# Shaping a minibinder against a phosphodiester glycosidase domain

The target is a phosphodiester glycosidase domain-containing protein, and the sequence used here may be just one domain of it. Its binding site is built mostly from loops that mix charged, polar and hydrophobic residues.

Target sequence: MPLFTRAFIAGAALLSAGLAAPAFGACRDVRHLGETYLACSFDPATSDIRLYNKDQAGVPFRSFRALSLELRRREQYLVFAMNGGMYHEDLAPVGLHVEEGAEQAPLNTNPGWGNFHMLPNGVFYVGDGKAGVMAAEAYRLAGIEPRFATQSGPMLVIDGALHPRFLPDSDSLKTRNGVGVTPNGQVVFAVSKRPVRFHDFATLFRDALDCPNALFLDGTISSLYAPEINRHDRLFPLGPIIAVVAKFPR

The binder has 92 residues, arranged as four helices and a C-terminal tail.

Starting binder: FPSDRDVRRLLEELLEAIADYLQGGGTADFFRFRRRAKRIFKKYLKKKMKPSQRREMRRRVREFMREQGAEDDADEMVRFVESMASLDDRGS

Computed backbone of the complex, before any changes:
Amino acid sequence: MPLFTRAFIAGAALLSAGLAAPAFGACRDVRHLGETYLACSFDPATSDIRLYNKDQAGVPFRSFRALSLELRRREQYLVFAMNGGMYHEDLAPVGLHVEEGAEQAPLNTNPGWGNFHMLPNGVFYVGDGKAGVMAAEAYRLAGIEPRFATQSGPMLVIDGALHPRFLPDSDSLKTRNGVGVTPNGQVVFAVSKRPVRFHDFATLFRDALDCPNALFLDGTISSLYAPEINRHDRLFPLGPIIAVVAKFPR
Amino acid sequence: FPSDRDVRRLLEELLEAIADYLQGGGTADFFRFRRRAKRIFKKYLKKKMKPSQRREMRRRVREFMREQGAEDDADEMVRFVESMASLDDRGS
Repeated sequence: MPLFTRAFIAGAALLSAGLAAPAFGACRDVRHLGETYLACSFDPATSDIRLYNKDQAGVPFRSFRALSLELRRREQYLVFAMNGGMYHEDLAPVGLHVEEGAEQAPLNTNPGWGNFHMLPNGVFYVGDGKAGVMAAEAYRLAGIEPRFATQSGPMLVIDGALHPRFLPDSDSLKTRNGVGVTPNGQVVFAVSKRPVRFHDFATLFRDALDCPNALFLDGTISSLYAPEINRHDRLFPLGPIIAVVAKFPR
Repeated sequence: FPSDRDVRRLLEELLEAIADYLQGGGTADFFRFRRRAKRIFKKYLKKKMKPSQRREMRRRVREFMREQGAEDDADEMVRFVESMASLDDRGS
């Protein structure tokens, strides 16, 4: 087991950022309500934020390594990546998934069980050098045609207000990750280092990260690829992947 | 609170489940992995842990990963174990 696991995990190629790392200094530790979080920020006007799920043959990438290998064939590399939404047991997206303007899974506001169905759920989207997070019903009405989008849930912060179901004294503690957008258009990803409640995680985005809109991405398996801080999660399979991609310099 | 032997067995079974998934690679293998991981945690972690017990669990997980030559992956395993240990019987 150990040698086998180590051999598979250690097989990822280190990608050089070339002469300049476009996302240098993107990540920092943030203390909030007695807990430490990792927060990583990107400007969608200068950072290439994308969503991925499947390769050209329709096979799910499942890992940051597999995605990195495909990007390298195009002379591109991952600056940052994390899990990008909810997925079914076959690694298909549970809700909206758009890649390069093509909708690969539809918006889903159906009732159901679990975090995704704790309505309102929401959409993170990027296109034309801009990004946003909005509740799914607002997204449906807005007529947005993004380059990339992913649906997840619940919303954490909705136009400055916390999700109505979050309790300040909940004892439901989970490791959590999410995405928010600031008023000046910065995209902020955050991951808790310890189990936390939804309320505290939502107030992190609203109050410490200045995100009036924020979206929960995952609580059970939170995966992060952030080489600038030497974080290379690789043990667990992924569904949709949010990625910041750069090109190798000439 | 599980004994040192039980923690070691939990982690050994979990690494084996991960390795079996990596060899198989299919969709059915992923679903099988998630069910198997849930069963492993229910087998060895019967009750919600107190804060001091969670700190001790983190220490044991890190030590185990170091012994396996996988110290670089210890933080990821700690996060997974803590996440699985905080789930209630209702799932998710």

Nothing here is measured: every structure and every effect on binding is a computed prediction. Each design modifies the best design so far, initially the starting binder, and is compared with it.

## Helix 2 and helix 4

The first design, Q23F with F31H, is predicted to be a neutral change. Binder position 23 has no lasting target contact either way, and H31 rests against target E89 as F31 does. Neither replacement is kept.

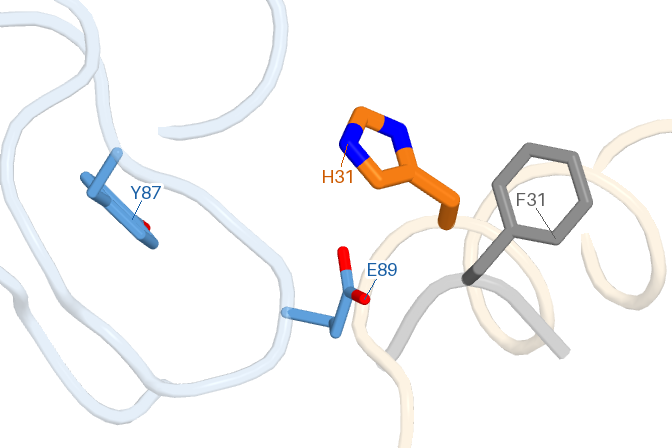
F31H near target Y87 and E89, with the old binder overlaid on the new pose, the old side chain gray, the new one orange and target residues blue. The close-ups each come from a single predicted structure, whose polar contacts are dashed; a bond that most other predictions lack is treated as absent in the text.

Carrying Y21R, D73P and R79K, the binder forms a weaker predicted interaction, and the design is dropped. Originally, binder Y21 lies against target P237, while binder D73 and R79 form salt bridges with target R234 and D233, respectively. The variant cannot be placed reliably, but proline, which lacks a backbone NH, may disrupt helix 4.

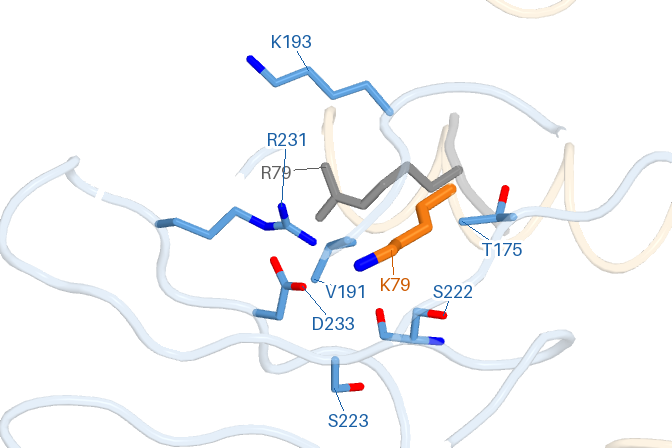
R79K overlaid on the earlier pose, near target R231 and D233.

Under E76M and R79Y, the interface is expected to weaken, so neither stays. Binder E76 normally hydrogen-bonds to the backbone of target R234 and L235. Methionine cannot reproduce that, and tyrosine cannot form the salt bridge to target D233. Either loss could matter, though the new binding geometry is uncertain.

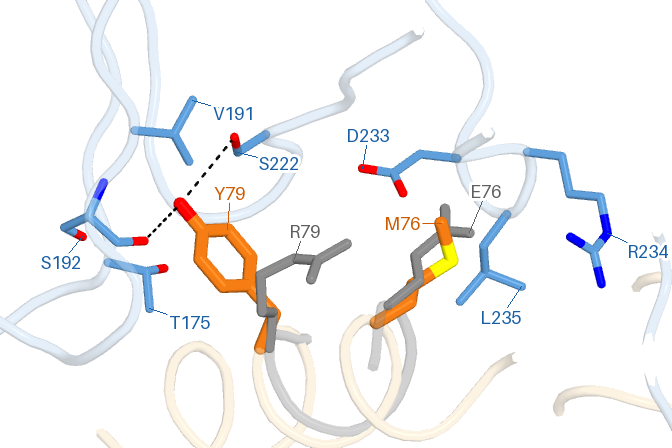
E76M and R79Y near target T175, D233, R234 and L235.

The binder with T27N, D73V and F80L is a weaker predicted candidate and is set aside. Beforehand, binder T27 touches target D90, and binder F80 sits against target I221 and F236. No dependable arrangement emerges afterwards; losing the aromatic ring or the charge facing target R234 may be responsible.

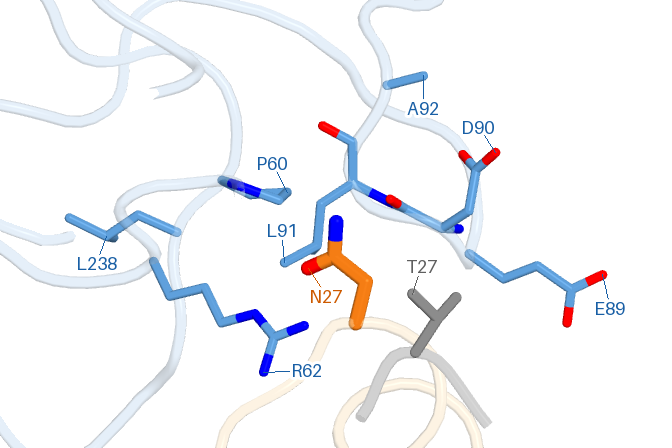
T27N overlaid on the earlier pose, near target R62, D90 and L91.

## The helices and the tail

With T27V, S83N and S92N, the binder is predicted to bind more readily, making this the best design so far. Binder position 27 moves from target D90 to L91, a natural partner for hydrophobic valine. Binder N83 hydrogen-bonds to the target backbone at T175 and G219, where serine reaches G219 and T220. Asparagine's amide both donates and accepts hydrogen bonds, which suits exposed loop backbone. The backbone of binder residue 92 also switches from target T220 to S172 and K174. All three replacements carry forward and share the credit.

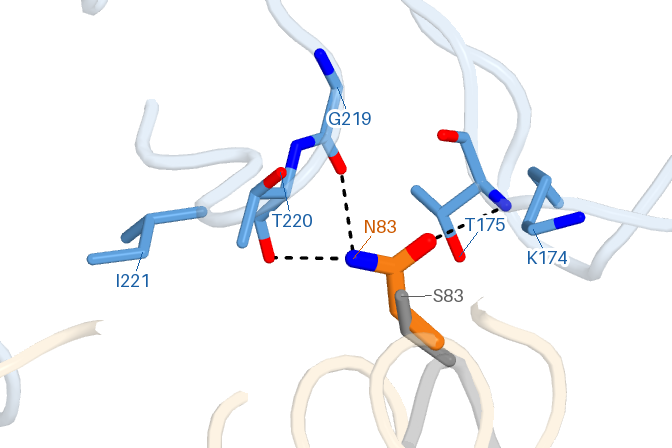
S83N near target T175, G219 and T220.

Incorporating F31L and D88S is expected to reduce affinity, so both are discarded. Binder F31 now spans target Y87, H88 and E89, whereas leucine reaches only E89. Binder S88 gains a hydrogen bond to target S172, but this apparently cannot offset the reduced packing or the tail's lost bond to target K174.

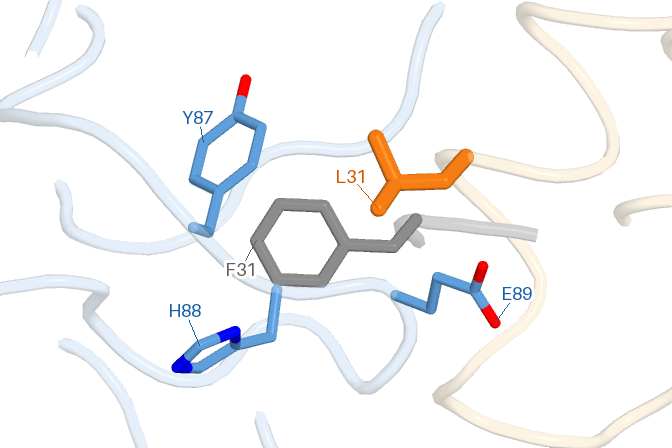
F31L beside target Y87, H88 and E89.

The design with F30D, R34H and E76D is predicted to be a far worse binder and is dropped. Binder F30 ordinarily nestles against target I221, P237, L238 and G239, and binder R34 pairs with target D218. The variant has no trustworthy placement. Plausible costs include putting charge on a hydrophobic patch, losing that salt bridge and shortening binder E76.

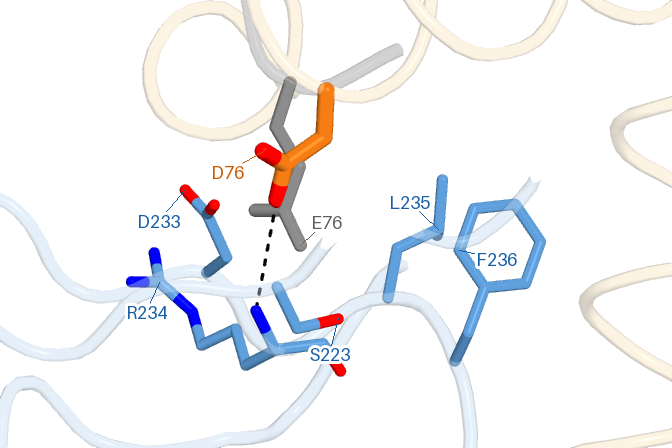
E76D near target D233, R234, L235 and F236.

Carrying R9K, M84F and R90G, the binder has a weaker modelled interaction, and none is retained. Binder position 9 stays out of contact, F84 packs more fully against target T220, and glycine gives up arginine's contact with target W113. Binder F30 and F33 also leave target P237, so the cost may extend beyond the replaced positions.

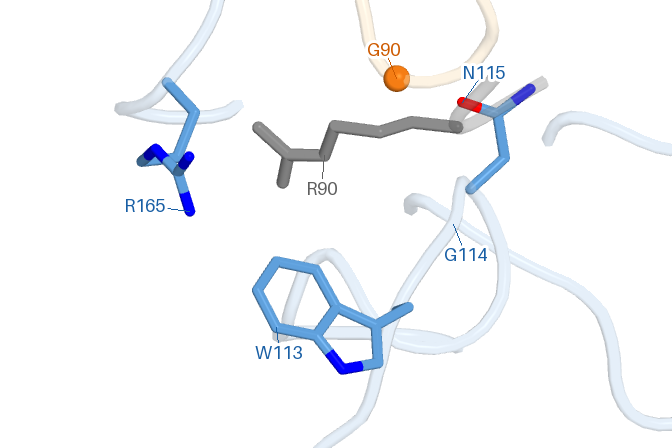
R90G near target W113, N115 and R165.

Under E76D and F80Y, the computed interface becomes weaker, and the pair is rejected. The new contacts are uncertain. Aspartate may be too short to reach the backbone of target R234 and L235, while tyrosine may bring an unwelcome hydroxyl to target I221 and F236.

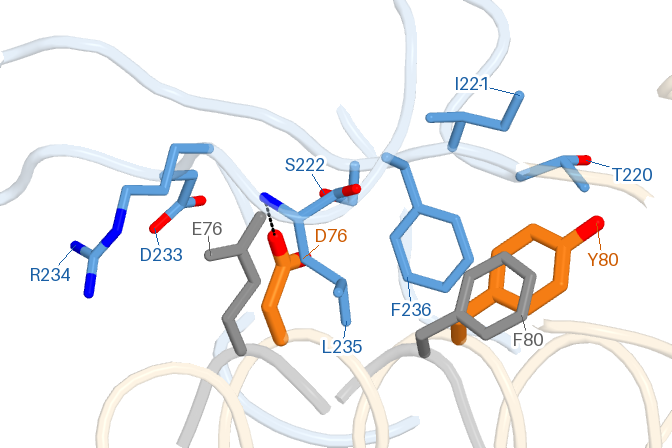
E76D and F80Y near target I221, R234, L235 and F236.

The binder with E76V, G91H and N92W is a weaker predicted candidate and goes no further. Binder V76 still touches target L235 and F236 but loses glutamate's hydrogen bonds. The tail trades backbone hydrogen bonds to target N115, S172 and K174 for a graze of S170 and packing on M118. New salt bridges elsewhere apparently do not compensate.

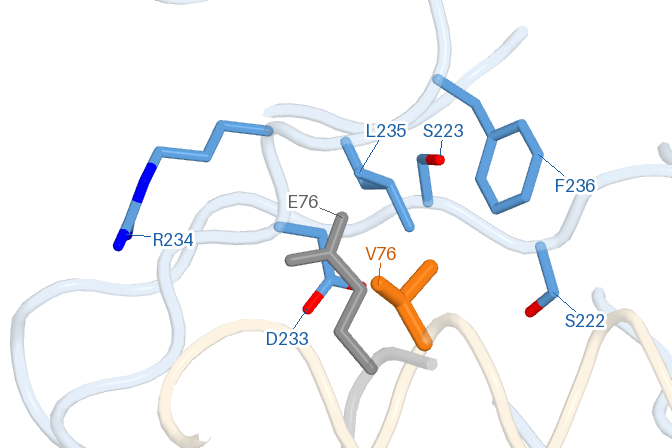
E76V near target R234, L235 and F236.

With G24F, N83Q and R90W, the binder is predicted to bind less readily, so these are left behind. Binder position 24 loses its backbone hydrogen bond to target R62, and position 90 leaves target W113. Binder Q83 keeps the bond to target G219 but not to T175, suggesting that the longer amide fits less well.

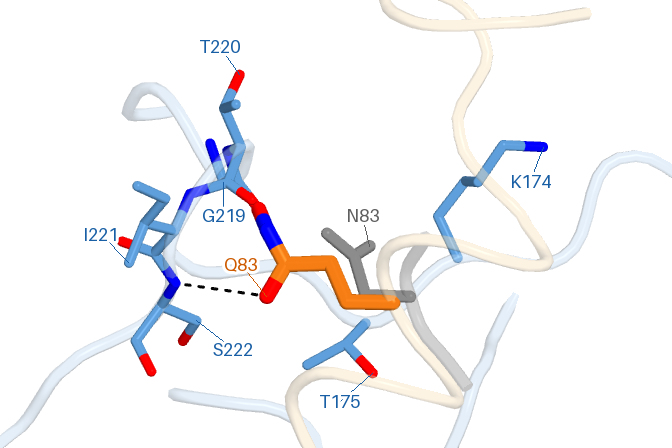
N83Q near target T175, G219 and T220.

## The rim and outlying positions

Incorporating R54L and D72E is expected to boost affinity, and both join the best design so far. Neither original residue has a steady target contact. Now binder L54 brushes target L173, and binder E72 forms a salt bridge with target R234. The whole binder also shifts, bringing its P51 against target L173, so the gain cannot be assigned to the bridge alone.

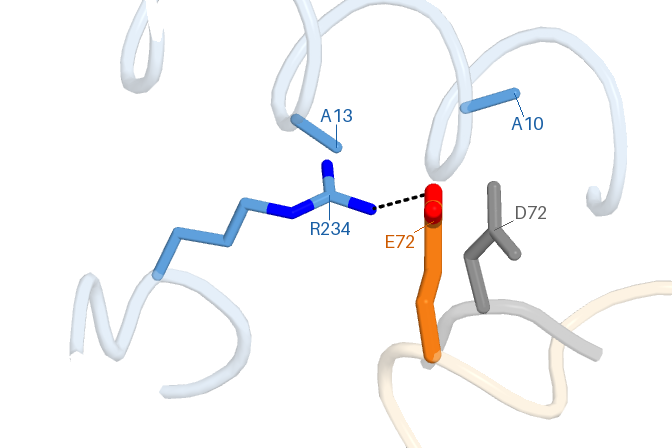
D72E with target R234, A10 and A13.

The design with P2L and E56R is predicted to be a far better binder and becomes the best design so far. Neither position holds a target contact before or after. Elsewhere, binder Y21 moves from target P237 onto L235 and F236, hydrogen-bonding to the L235 backbone, while binder I18 and F33 lose their packing on target F236. An indirect effect on the helical bundle is possible, but the contacts do not explain so large a gain.

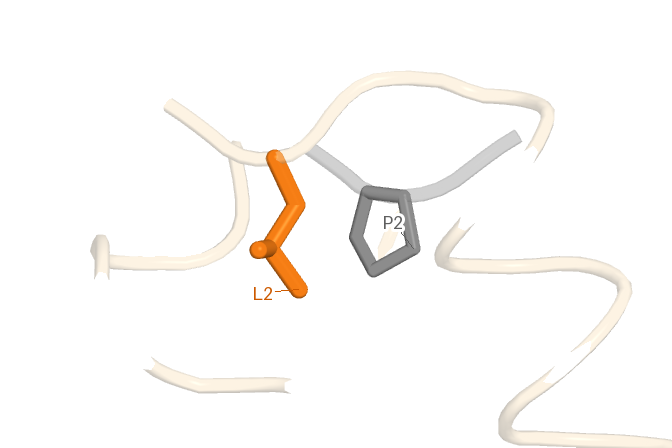
P2L with the old binder overlaid on the new pose and no target residue close enough to draw.

## Along helix 4 and into the tail

Carrying R35K, E72A and R79M, the binder forms a predicted interaction that roughly matches the best design so far, which stays unchanged. These positions lose their salt bridges to target E89, R234 and D233, respectively. Binder M79 packs against target T175, and binder N83 gains a bond to the target T220 backbone. The bridges may contribute little, as is common near solvent, or the new contacts may compensate.

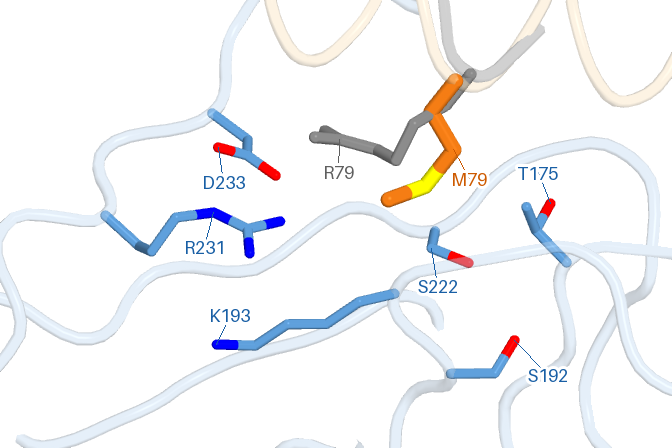
R79M near target T175, R231 and D233.

Under V27L, E76D and F80M, the interface is predicted to become far weaker, and the design is discarded. Binder L27 loses contact with target R62, while binder M80 still touches target T220 and F236, though without a ring. Binder D76 loses the backbone bonds to target R234 and L235 yet remains near negatively charged target D233. It plausibly keeps the repulsion without the reward.

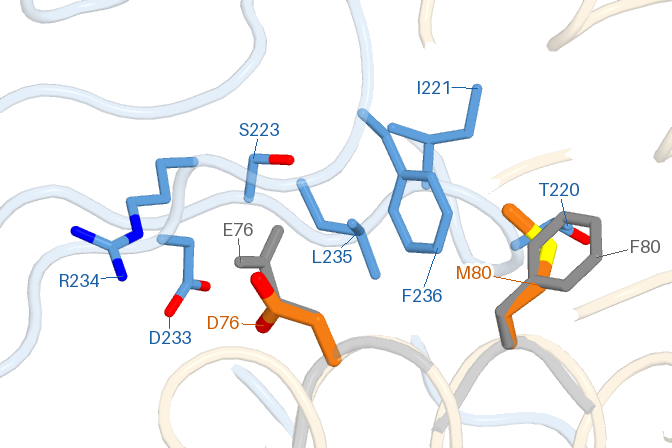
E76D and F80M near target T220, D233, R234, L235 and F236.

The binder with F33L, R34K and G91D is a stronger predicted candidate, and all three carry forward. Binder positions 33 and 34 only graze the target, before and after. Where binder G91 merely brushes target S170 and F198, aspartate hydrogen-bonds to target N115 and S172, pairs with R176 and packs against K174 and F198. A carboxylate suits this cluster of donors and positive charge, making it a plausible contributor, although it is not tested alone.

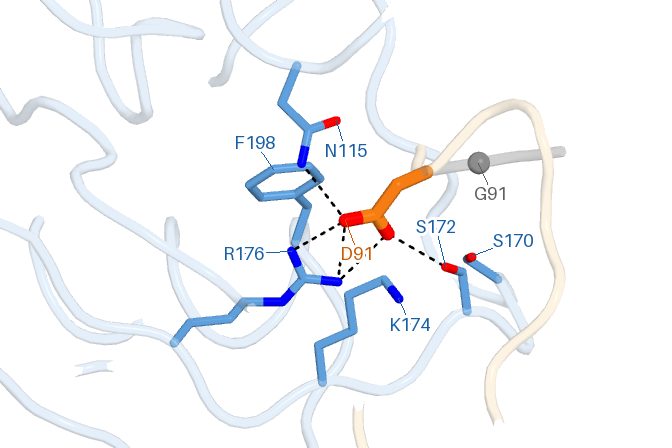
G91D among target N115, S172, K174, R176 and F198.

With R58P, F80Q and D88E, the binder is predicted to bind far less readily, and none is kept. Binder P58 loses contact with target R194 and may distort helix 3. Binder Q80 puts a polar amide against hydrophobic target I221 and F236, and binder E88 loses aspartate's hydrogen bond to target S172. Salt bridges to target D171 and R194 also disappear, so several causes are possible.

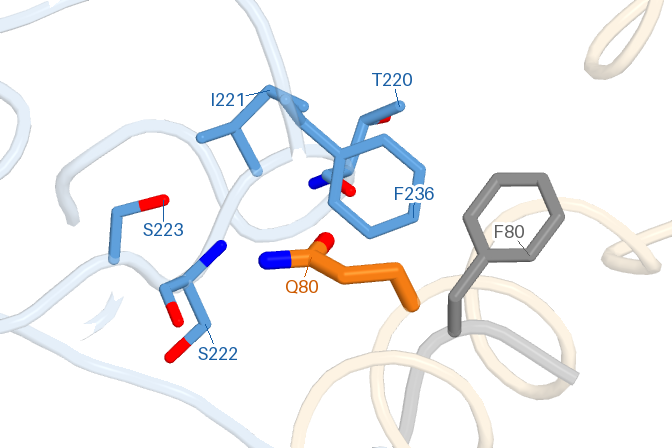
F80Q near target T220, I221 and F236.

## The whole interface

The best design overall carries P2L, T27V, F33L, R34K, R54L, E56R, D72E, S83N, G91D and S92N. It is predicted to bind far better than the starting binder, and its interface is modelled with confidence.

Final binder: FLSDRDVRRLLEELLEAIADYLQGGGVADFFRLKRRAKRIFKKYLKKKMKPSQLRRMRRRVREFMREQGAEEDADEMVRFVENMASLDDRDN

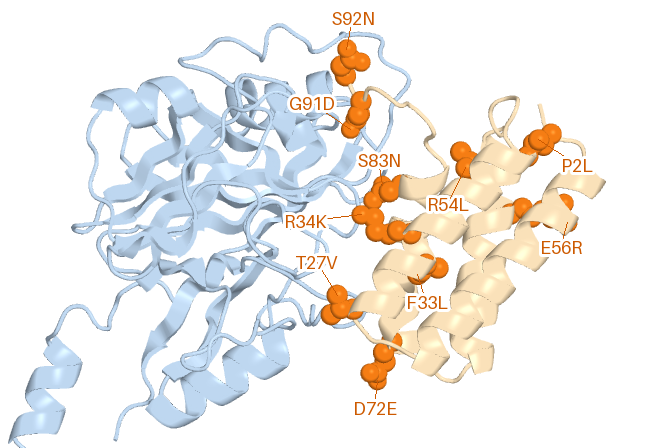
The final complex, with the target pale blue, the binder pale orange and side chains that differ from the start as orange spheres.

Because replacements always come in groups, preferences at single positions are inferences. The predictions favor hydrophobic binder side chains against the target's L235, F236 and P237 loop and the nearby Y87, L91 and I221: aromatic Y21, F30, F31 and F80, together with V27 and M77.

They also favor polar side chains of a particular length. Binder E76 reaches the backbone of target R234 and L235, binder N83 reaches that of target T175, G219 and T220, and binder D91 anchors the tail at target N115, S172 and R176. The salt bridges from binder positions 35, 72 and 79 appear more negotiable, while positions outside the interface can still matter greatly.

The predictions argue against prolines within the binder's helices, charge at position 30, shortening E76 or making it hydrophobic, lengthening N83, and exchanging F80 even for a similar side chain.